Interviewer: The target is a Cupin 2 conserved barrel domain protein from Chloroflexales, with this sequence: MNIEEVLHKVQHDGPATSINSEQLNVNLLHLSQGASIPQHINDELDVLFVVIQGTCKLFVDNQTTVLRTGMAAVVPAGRVRALRCTIGPLVYLTCHRRRAPLMPKIPERN

The starting minibinder is: MSEKIKEIKKILEELKKEPEKLKSEIVDKLFKLIKEAVKERVKDKKYAEKFYELIKEIKKEAILYLAGERSDLLEIIKILEKIIEEVKKEQ

Backbone model:
């Protein structure tokens, strides 16, 4: 993972690059000014957020936190969250525990 | 093959090649198309509801990927391909 490369080269919104290990998933994301991550819940994982460049509003349940370069927050599992880039470009890191593989039951004819 | 299933497969193949193209708008479009394909082809209401519940779960996972709270888009794509193959069997 090269954070400086992301700062200088990536212009599309969303995940840009990641590092994964046996226990951790680490992602770098980019958002243009005014872009957002829609409201969602992570039922299973706490997620660390670290702002590398820019400013965002992080919404958690009914509260808002402004995060700018060098600031970090942890959002616990089960909380409703959303994020908006208020001063772009926003580059931020997420880190969370590795999840078990998805094992959904695909409907089949009986 | 329905036009919706062809469009879904095209989107999924594009995302395998260029995962950076996935955005909220594309998630909304993709999952709307999948739900519509189920509605068109799965006549048994109880069976269709199994697909709708699964599609809702997998959409949540796609949003987690966009949020940097899940790292494996290919796993999601493979599940969607399996759903579409089962829906394709219906008339």
């Amino acid at each position: 993972m090269n954070i400086e490369e992301v700062l200088h080269k990536v212009q599309h919104d969303g995940p840009a690059t990641s590092i994964n290990s046996e226990q951790l998933n680490v992602n770098l994301l980019h958002l243009s000014q005014g872009a957002s991550i829609p409201q969602h819940i992570n039922d299973e994982l706490d997620v660390l957020f670290v702002v590398i460049q820019g400013t965002c509003k992080l919404f958690v349940d009914n509260q808002t936190t402004v995060l700018r370069t060098g600031m970090a927050a942890v959002v616990p599992a089960g909380r409703v969250r959303a994020l908006r880039c208020t001063i772009g470009p926003l580059v931020y890191l997420t880190c969370h525990r590795r999840r078990a593989p998805l094992m959904p039951k695909i409907p089949e004819r009986n | 093959m329905s036009e919706k299933i062809k469009e879904i497969k095209k989107i999924l193949e594009e995302l395998k090649k260029e995962p950076e193209k996935l955005k909220s708008e594309i998630v909304d479009k993709l999952f709307k198309l999948i739900k519509e394909a189920v509605k068109e082809r799965v006549k048994d209401k109880k069976y269709a509801e199994k697909f709708y519940e699964l599609i809702k779960e997998i959409k949540k996972e796609a949003i987690l990927y966009l949020a940097g709270e899940r790292s494996d888009l290919l796993e999601i794509i493979k599940i969607l391909e399996k759903i579409i193959e089962e829906v394709k069997k219906e008339q």

Designer: All structures and binding outcomes here are computational predictions, and none has been measured.

Interviewer: Is leucine in place of the binder's Tyr47 something I'd regret ordering?

Designer: Not really; predicted binding is about the same. Tyr47, in helix 3, lies against the target's Pro107, Glu108 and Arg109 and hydrogen-bonds to the Arg109 backbone. Leucine loses Arg109 but keeps the other contacts, while the binder's Glu86 meets the target's Ile106. A nonpolar side chain seems sufficient here. The starting sequence remains the best design so far.

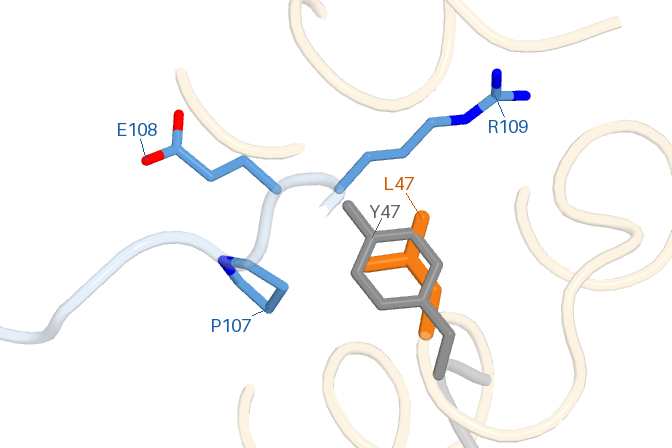
Leucine (orange) in place of Tyr47 (gray), with the target's Pro107, Glu108 and Arg109 in blue. Dashes in these pictures mark polar contacts in a single prediction; some don't hold up in repeat predictions, and the text doesn't count them.

Interviewer: Predict the consequence of aspartate in place of the binder's Glu61.

Designer: Probably no change in engagement. The shorter acid in helix 3 still touches the target's Leu102 but gives up the salt bridge to Arg99. Meanwhile, the binder's Glu69 gains packing against the target's Arg81 and a backbone hydrogen bond with Arg99, which may compensate. Glu61 stays.

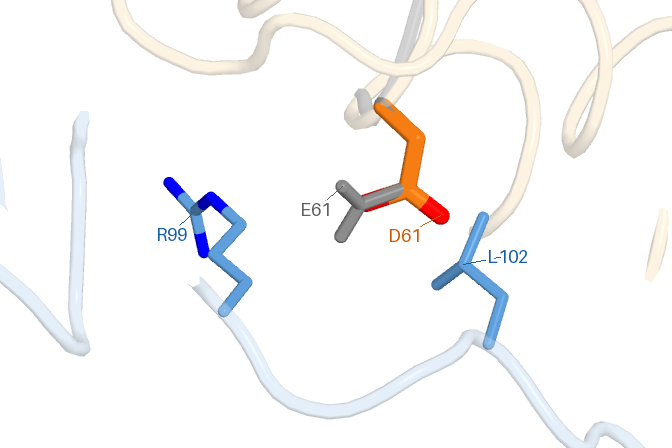
Aspartate in place of Glu61, with the target's Arg99 and Leu102.

Interviewer: Would alanine in place of the binder's Leu54, together with lysine in place of Glu75, leave binding unaffected?

Designer: No, binding is predicted to drop. Leu54, in helix 3, covers the target's Pro104 and Ile106, whereas alanine only grazes Lys105 and Pro107. Glu75, in helix 4, rests against the target's Pro101 and Leu102 and accepts a hydrogen bond from the Leu102 backbone. Lysine cannot accept that bond and hardly reaches either residue. Nearby binder isoleucines pick up contacts, apparently too little to compensate. Either replacement could be responsible, and neither is kept.

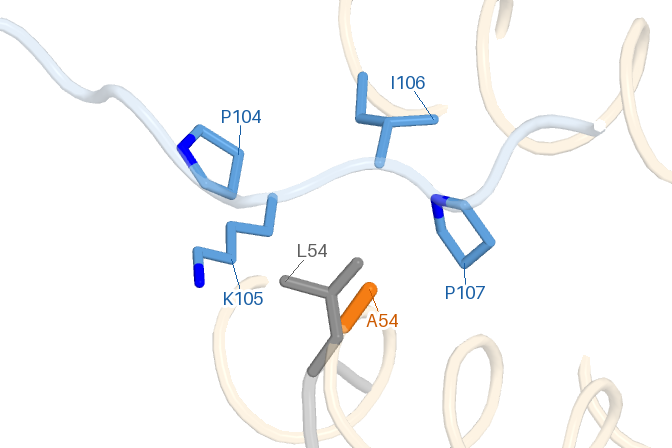
Alanine in place of Leu54, with the target's Pro104, Lys105, Ile106 and Pro107.

Interviewer: Would I regret alanine in place of the binder's Glu20 plus proline in place of Gly68?

Designer: Probably; predicted binding gets worse. Both sit in loops. Alanine loses Glu20's contact with the target's His12. The Gly68 backbone hydrogen-bonds to the target's Asn27, Thr94 and His96, and proline keeps only the His96 bond, pressing instead against Pro15, Asn27 and Leu29. Proline's rigid ring and missing amide hydrogen may suit this polar site poorly, though the two effects can't be separated. Both are dropped.

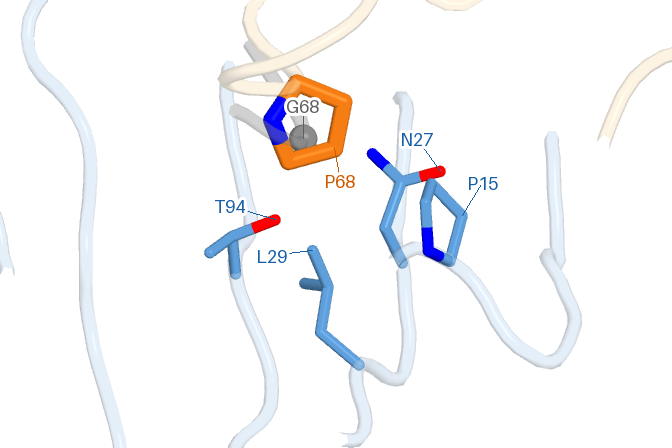
Proline in place of Gly68, with the target's Pro15, Asn27, Leu29 and Thr94.

Interviewer: What do you predict for isoleucine in place of the binder's Glu69 with leucine in place of Lys82?

Designer: Probably weaker engagement. Glu69 reaches from its loop to hydrogen-bond with the target's His40 and Asn42 and form a salt bridge with Arg81. Isoleucine touches Asn42, Val47 and His96 and makes a backbone bond to His96, but has no carboxylate for those polar partners. Position 82, in helix 4, contacts the target's Ile106 either way. I suspect the missing acid, although the binder's Leu54 also loses the target's Pro104. Neither replacement carries forward.

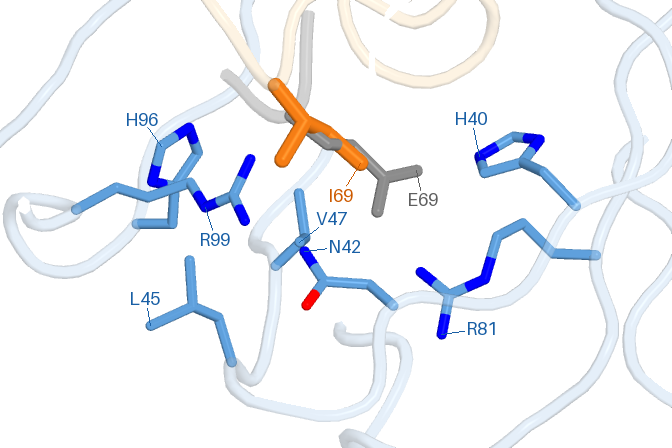
Isoleucine in place of Glu69, with target residues including His40, Asn42, Val47, Arg81 and His96.

Interviewer: Is it true that valine in place of the binder's Leu22 would leave binding unaffected?

Designer: Yes, essentially, according to the prediction. Both side chains only brush the target's Asp13 from this loop, so there seems little to gain or lose. Leu22 stays.

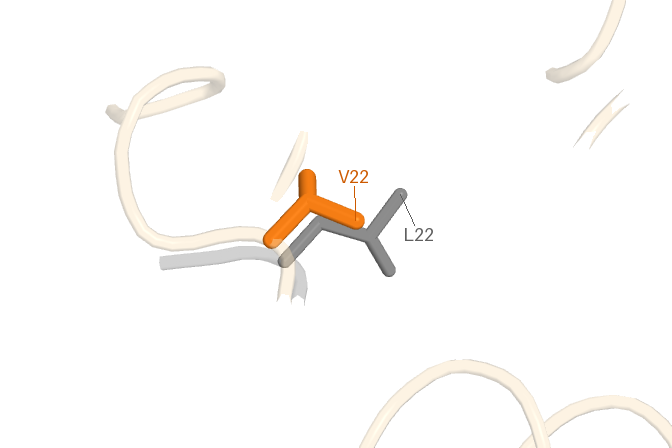
Valine in place of Leu22, with no target residue close enough to be drawn.

Interviewer: Would I regret ordering asparagine in place of the binder's Glu75 and aspartate in place of Glu86?

Designer: Not really; expected binding hardly changes. Asparagine preserves the contacts with the target's Pro101 and Leu102, including the backbone hydrogen bond, suggesting that position 75 can manage with a neutral acceptor. Position 86, also in helix 4, only skims the target around Ile106 and Pro107 with either acid. The starting sequence is still the best design so far.

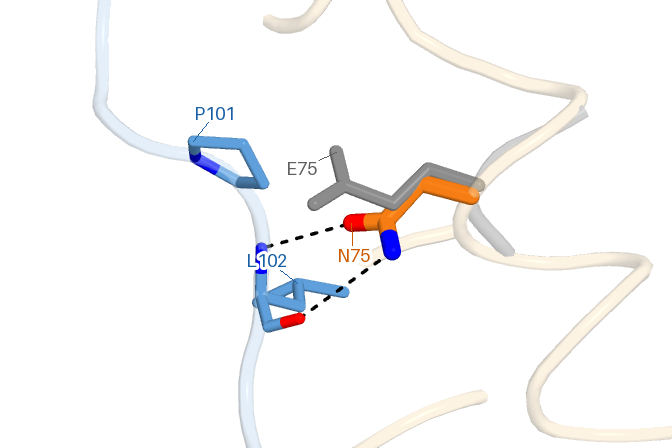
Asparagine in place of Glu75, with the target's Pro101 and Leu102.

Interviewer: Predict the consequence of glutamine in place of the binder's Glu61 and glycine in place of Ala67.

Designer: Probably stronger engagement. Glutamine keeps the target's Leu102 but loses the Arg99 salt bridge. At the end of helix 3, glycine trades alanine's contact with the target's His40 for a backbone hydrogen bond to Tyr92. The binder's Glu69 now also nestles against the target's Phe49 and Arg81, and its Lys60 pairs with the target's Asp43. Removing a methyl group may let the neighboring loop settle better, but neither replacement can take sole credit. Both carry forward in the new best design so far.

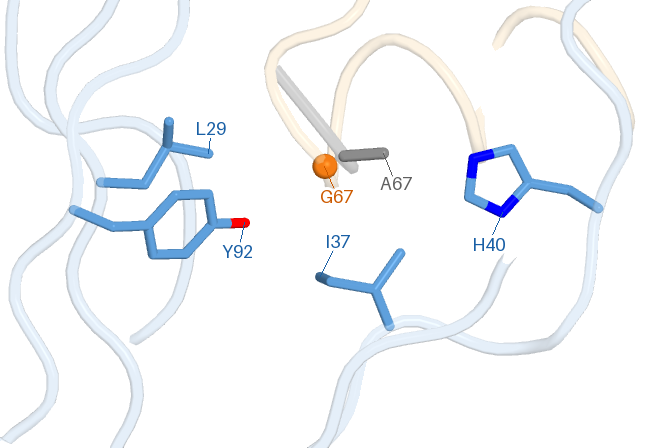
Glycine in place of Ala67, with the target's Leu29, Ile37, His40 and Tyr92.

Interviewer: Would aspartate in place of the binder's Leu22, combined with isoleucine in place of Glu69, leave binding unaffected?

Designer: No, predicted binding falls sharply, and the binder can't be placed reliably on the target. Isoleucine removes the acid that engages the target's His40, Asn42 and Arg81, while aspartate puts a charge where leucine lightly touches the target's Asp13. Both designs with Ile69 fare worse, which points toward Glu69, but each includes another replacement, and without a trustworthy structure the cause stays uncertain. Both replacements are discarded.

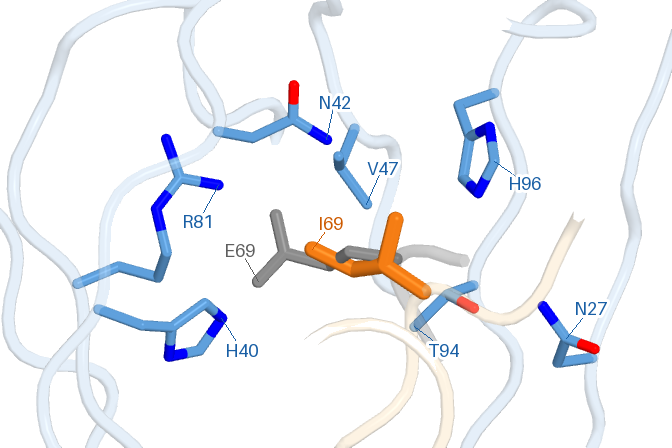
Isoleucine in place of Glu69, with target residues including His40, Asn42, Val47 and Arg81.

Interviewer: Is glutamine in place of the binder's Ile58 something I'd regret?

Designer: Not really; modelled binding holds about level. Ile58, in helix 3, only grazes the target's Pro104, and glutamine is similarly peripheral to Leu102 and Pro104. The bond from the binder's Gly67 to the target's Tyr92 disappears too, so that bond alone may not explain the earlier gain. Ile58 stays.

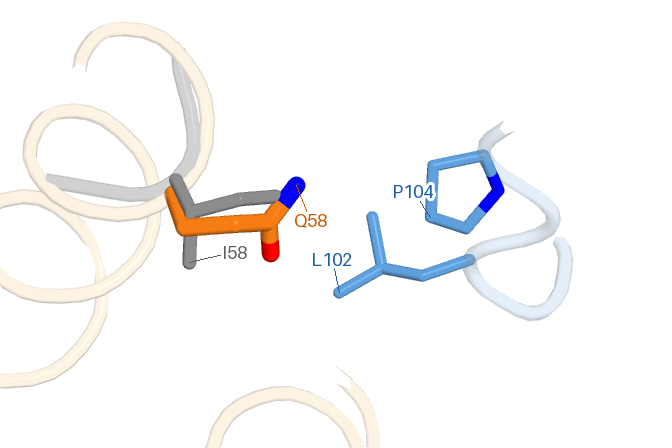
Glutamine in place of Ile58, with the target's Leu102 and Pro104.

Interviewer: What do you expect from lysine in place of the binder's Leu64?

Designer: Probably no change in engagement. Leu64, in helix 3, rests against the target's His40 and Asn42. Lysine keeps Asn42 and forms a salt bridge with Glu44, but loses His40 and brings its positive charge near Arg99. The binder's Lys60 also lets go of the target's Asp43. Gains and losses plausibly cancel, and Leu64 stays.

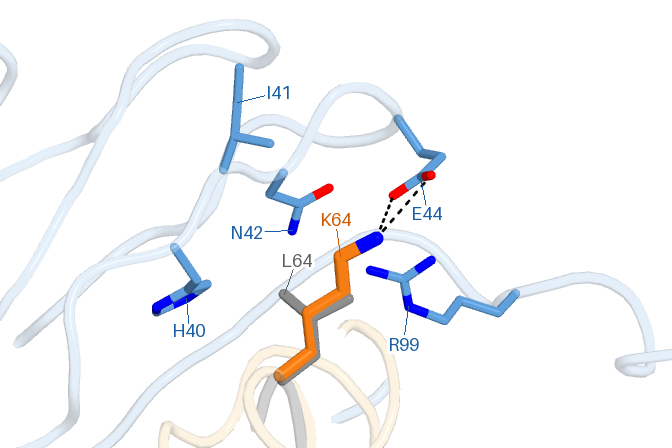
Lysine in place of Leu64, with the target's His40, Ile41, Asn42, Glu44 and Arg99.

Interviewer: Is it true that arginine in place of the binder's Lys60 would leave binding unaffected?

Designer: No, binding is predicted to rise. Lys60, in helix 3, forms a salt bridge with the target's Asp43. Arginine pairs with Glu44 instead and also hydrogen-bonds to the Ile41 backbone. Its broad guanidinium group can serve several partners at once, which probably outweighs the binder's Glu57 now lying near the like-charged Glu44. With Arg60 joining Gln61 and Gly67, this becomes the best design so far.

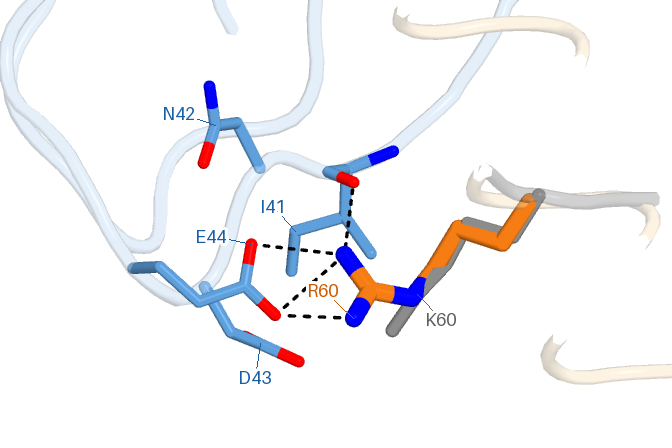
Arginine in place of Lys60, with the target's Ile41, Asn42, Asp43 and Glu44.

Interviewer: Would I regret leucine in place of the binder's Tyr47 along with glutamate in place of Lys78?

Designer: Not really; predicted binding is about unchanged. Leucine stays against the target's Pro107 and Glu108, giving up the Arg109 contact and tyrosine's hydrogen bonds to the Glu108 and Arg109 backbone. Position 78, in helix 4, has no lasting target contact with either charge, which may be why the reversal is tolerated. Neither is kept.

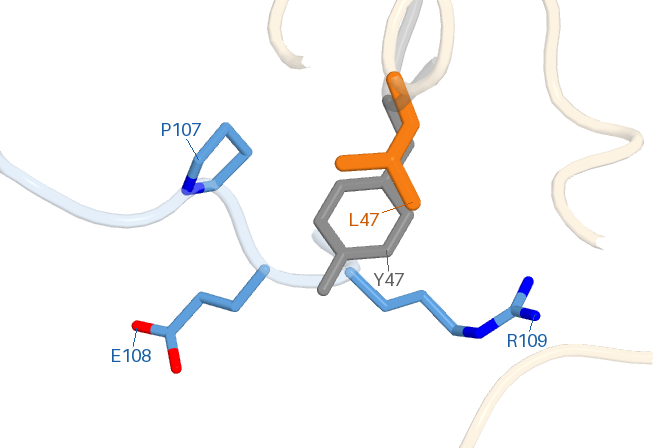
Leucine in place of Tyr47, with the target's Pro107, Glu108 and Arg109.

Interviewer: Predict the consequence of tryptophan in place of the binder's Ile63.

Designer: Probably weaker engagement. Both side chains lie against the target's Pro38 and His40 from helix 3, and the binder's Arg60 even gains packing against the target's Ile41, so the contacts don't explain the decline. The bulky ring may simply fit less comfortably. Ile63 stays.

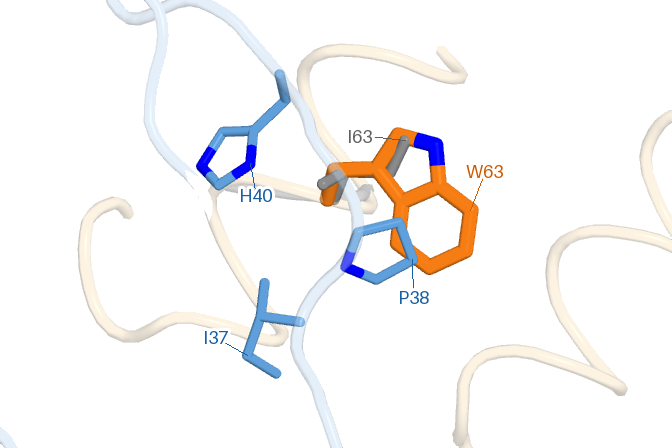
Tryptophan in place of Ile63, with the target's Ile37, Pro38 and His40.

Interviewer: Would methionine in place of the binder's Leu22 and alanine in place of Arg60 leave binding unaffected?

Designer: No, computed binding drops. Methionine brushes the target's Asp13 just as leucine does. Alanine, however, loses both the bond to the target's Ile41 backbone and the Glu44 salt bridge, although the binder's Glu57 no longer sits close to Glu44. Given arginine's earlier benefit on its own, its removal is the likelier cause. Neither replacement is kept.

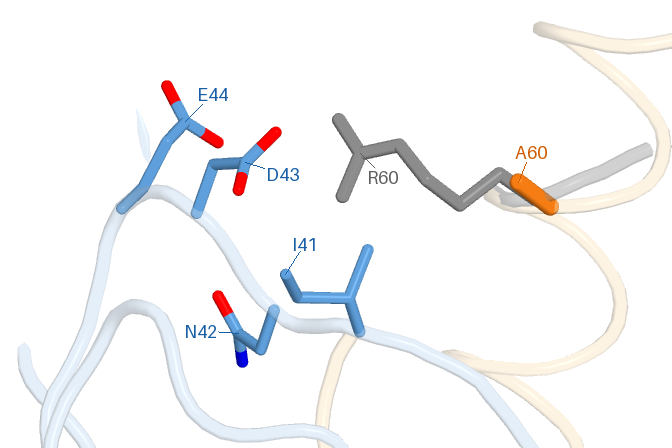
Alanine in place of Arg60, with the target's Ile41, Asn42, Asp43 and Glu44.

Interviewer: Would I regret leucine in place of Tyr47 by itself, in the best design so far?

Designer: Not really; predicted binding again stays about the same. Leucine touches the target's Pro107, Glu108 and Arg109 without tyrosine's hydrogen bonds to their stretch of backbone. Across the Leu47 designs, those bonds appear dispensable. With nothing gained, Tyr47 stays.

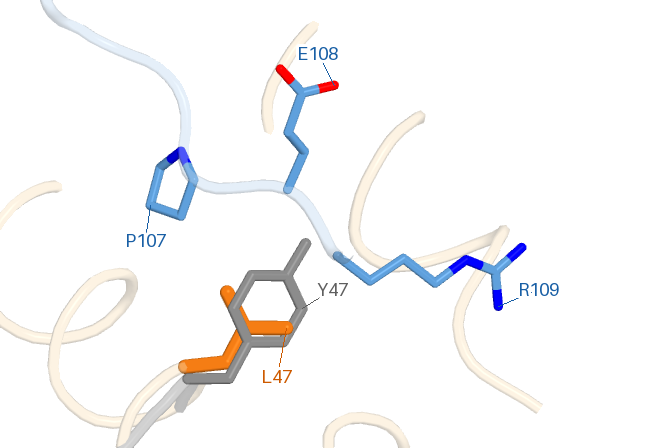
Leucine in place of Tyr47, with the target's Pro107, Glu108 and Arg109.

Interviewer: Which design is best overall?

Designer: The one with arginine in place of Lys60, glutamine in place of Glu61 and glycine in place of Ala67. It is predicted to bind far better than the start, with a confidently modelled interface. Its sequence is: MSEKIKEIKKILEELKKEPEKLKSEIVDKLFKLIKEAVKERVKDKKYAEKFYELIKEIKRQAILYLGGERSDLLEIIKILEKIIEEVKKEQ

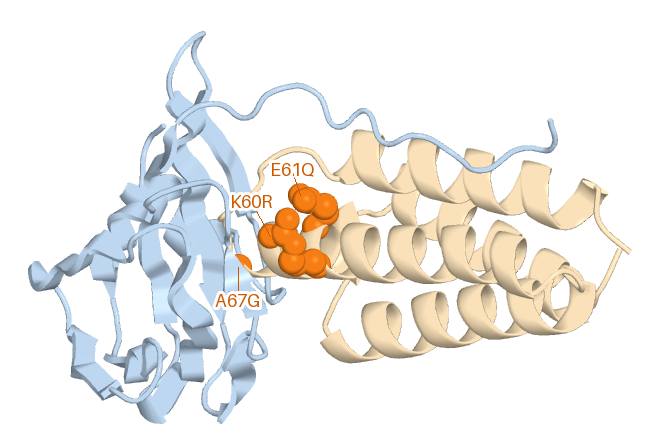
The whole final complex, with the target pale blue, the binder pale orange and side chains that differ from the start as orange spheres.

Interviewer: What does this target want from a binder?

Designer: The predictions favor a closely fitting polar loop against the target's strands. The binder's Gly68 offers its backbone to the target's Asn27 and Thr94, and Glu69 supplies an acid for His40, Asn42 and Arg81. Beside them, the binder does best with Gly67 and Gln61 as a pair, and with arginine at position 60 to reach the target's Ile41 backbone and Glu44.

Along the target's loop from Pro101 to Arg109, they favor nonpolar cover from the binder's Phe51, Leu54 and Ile79, tyrosine or leucine at 47, and a hydrogen-bond acceptor at 75 for the Leu102 backbone.

They argue against tryptophan at binder position 63. With less certainty, because these come paired with other replacements, they also discourage alanine at 54 or 60, proline at 68, isoleucine at 69 and lysine at 75.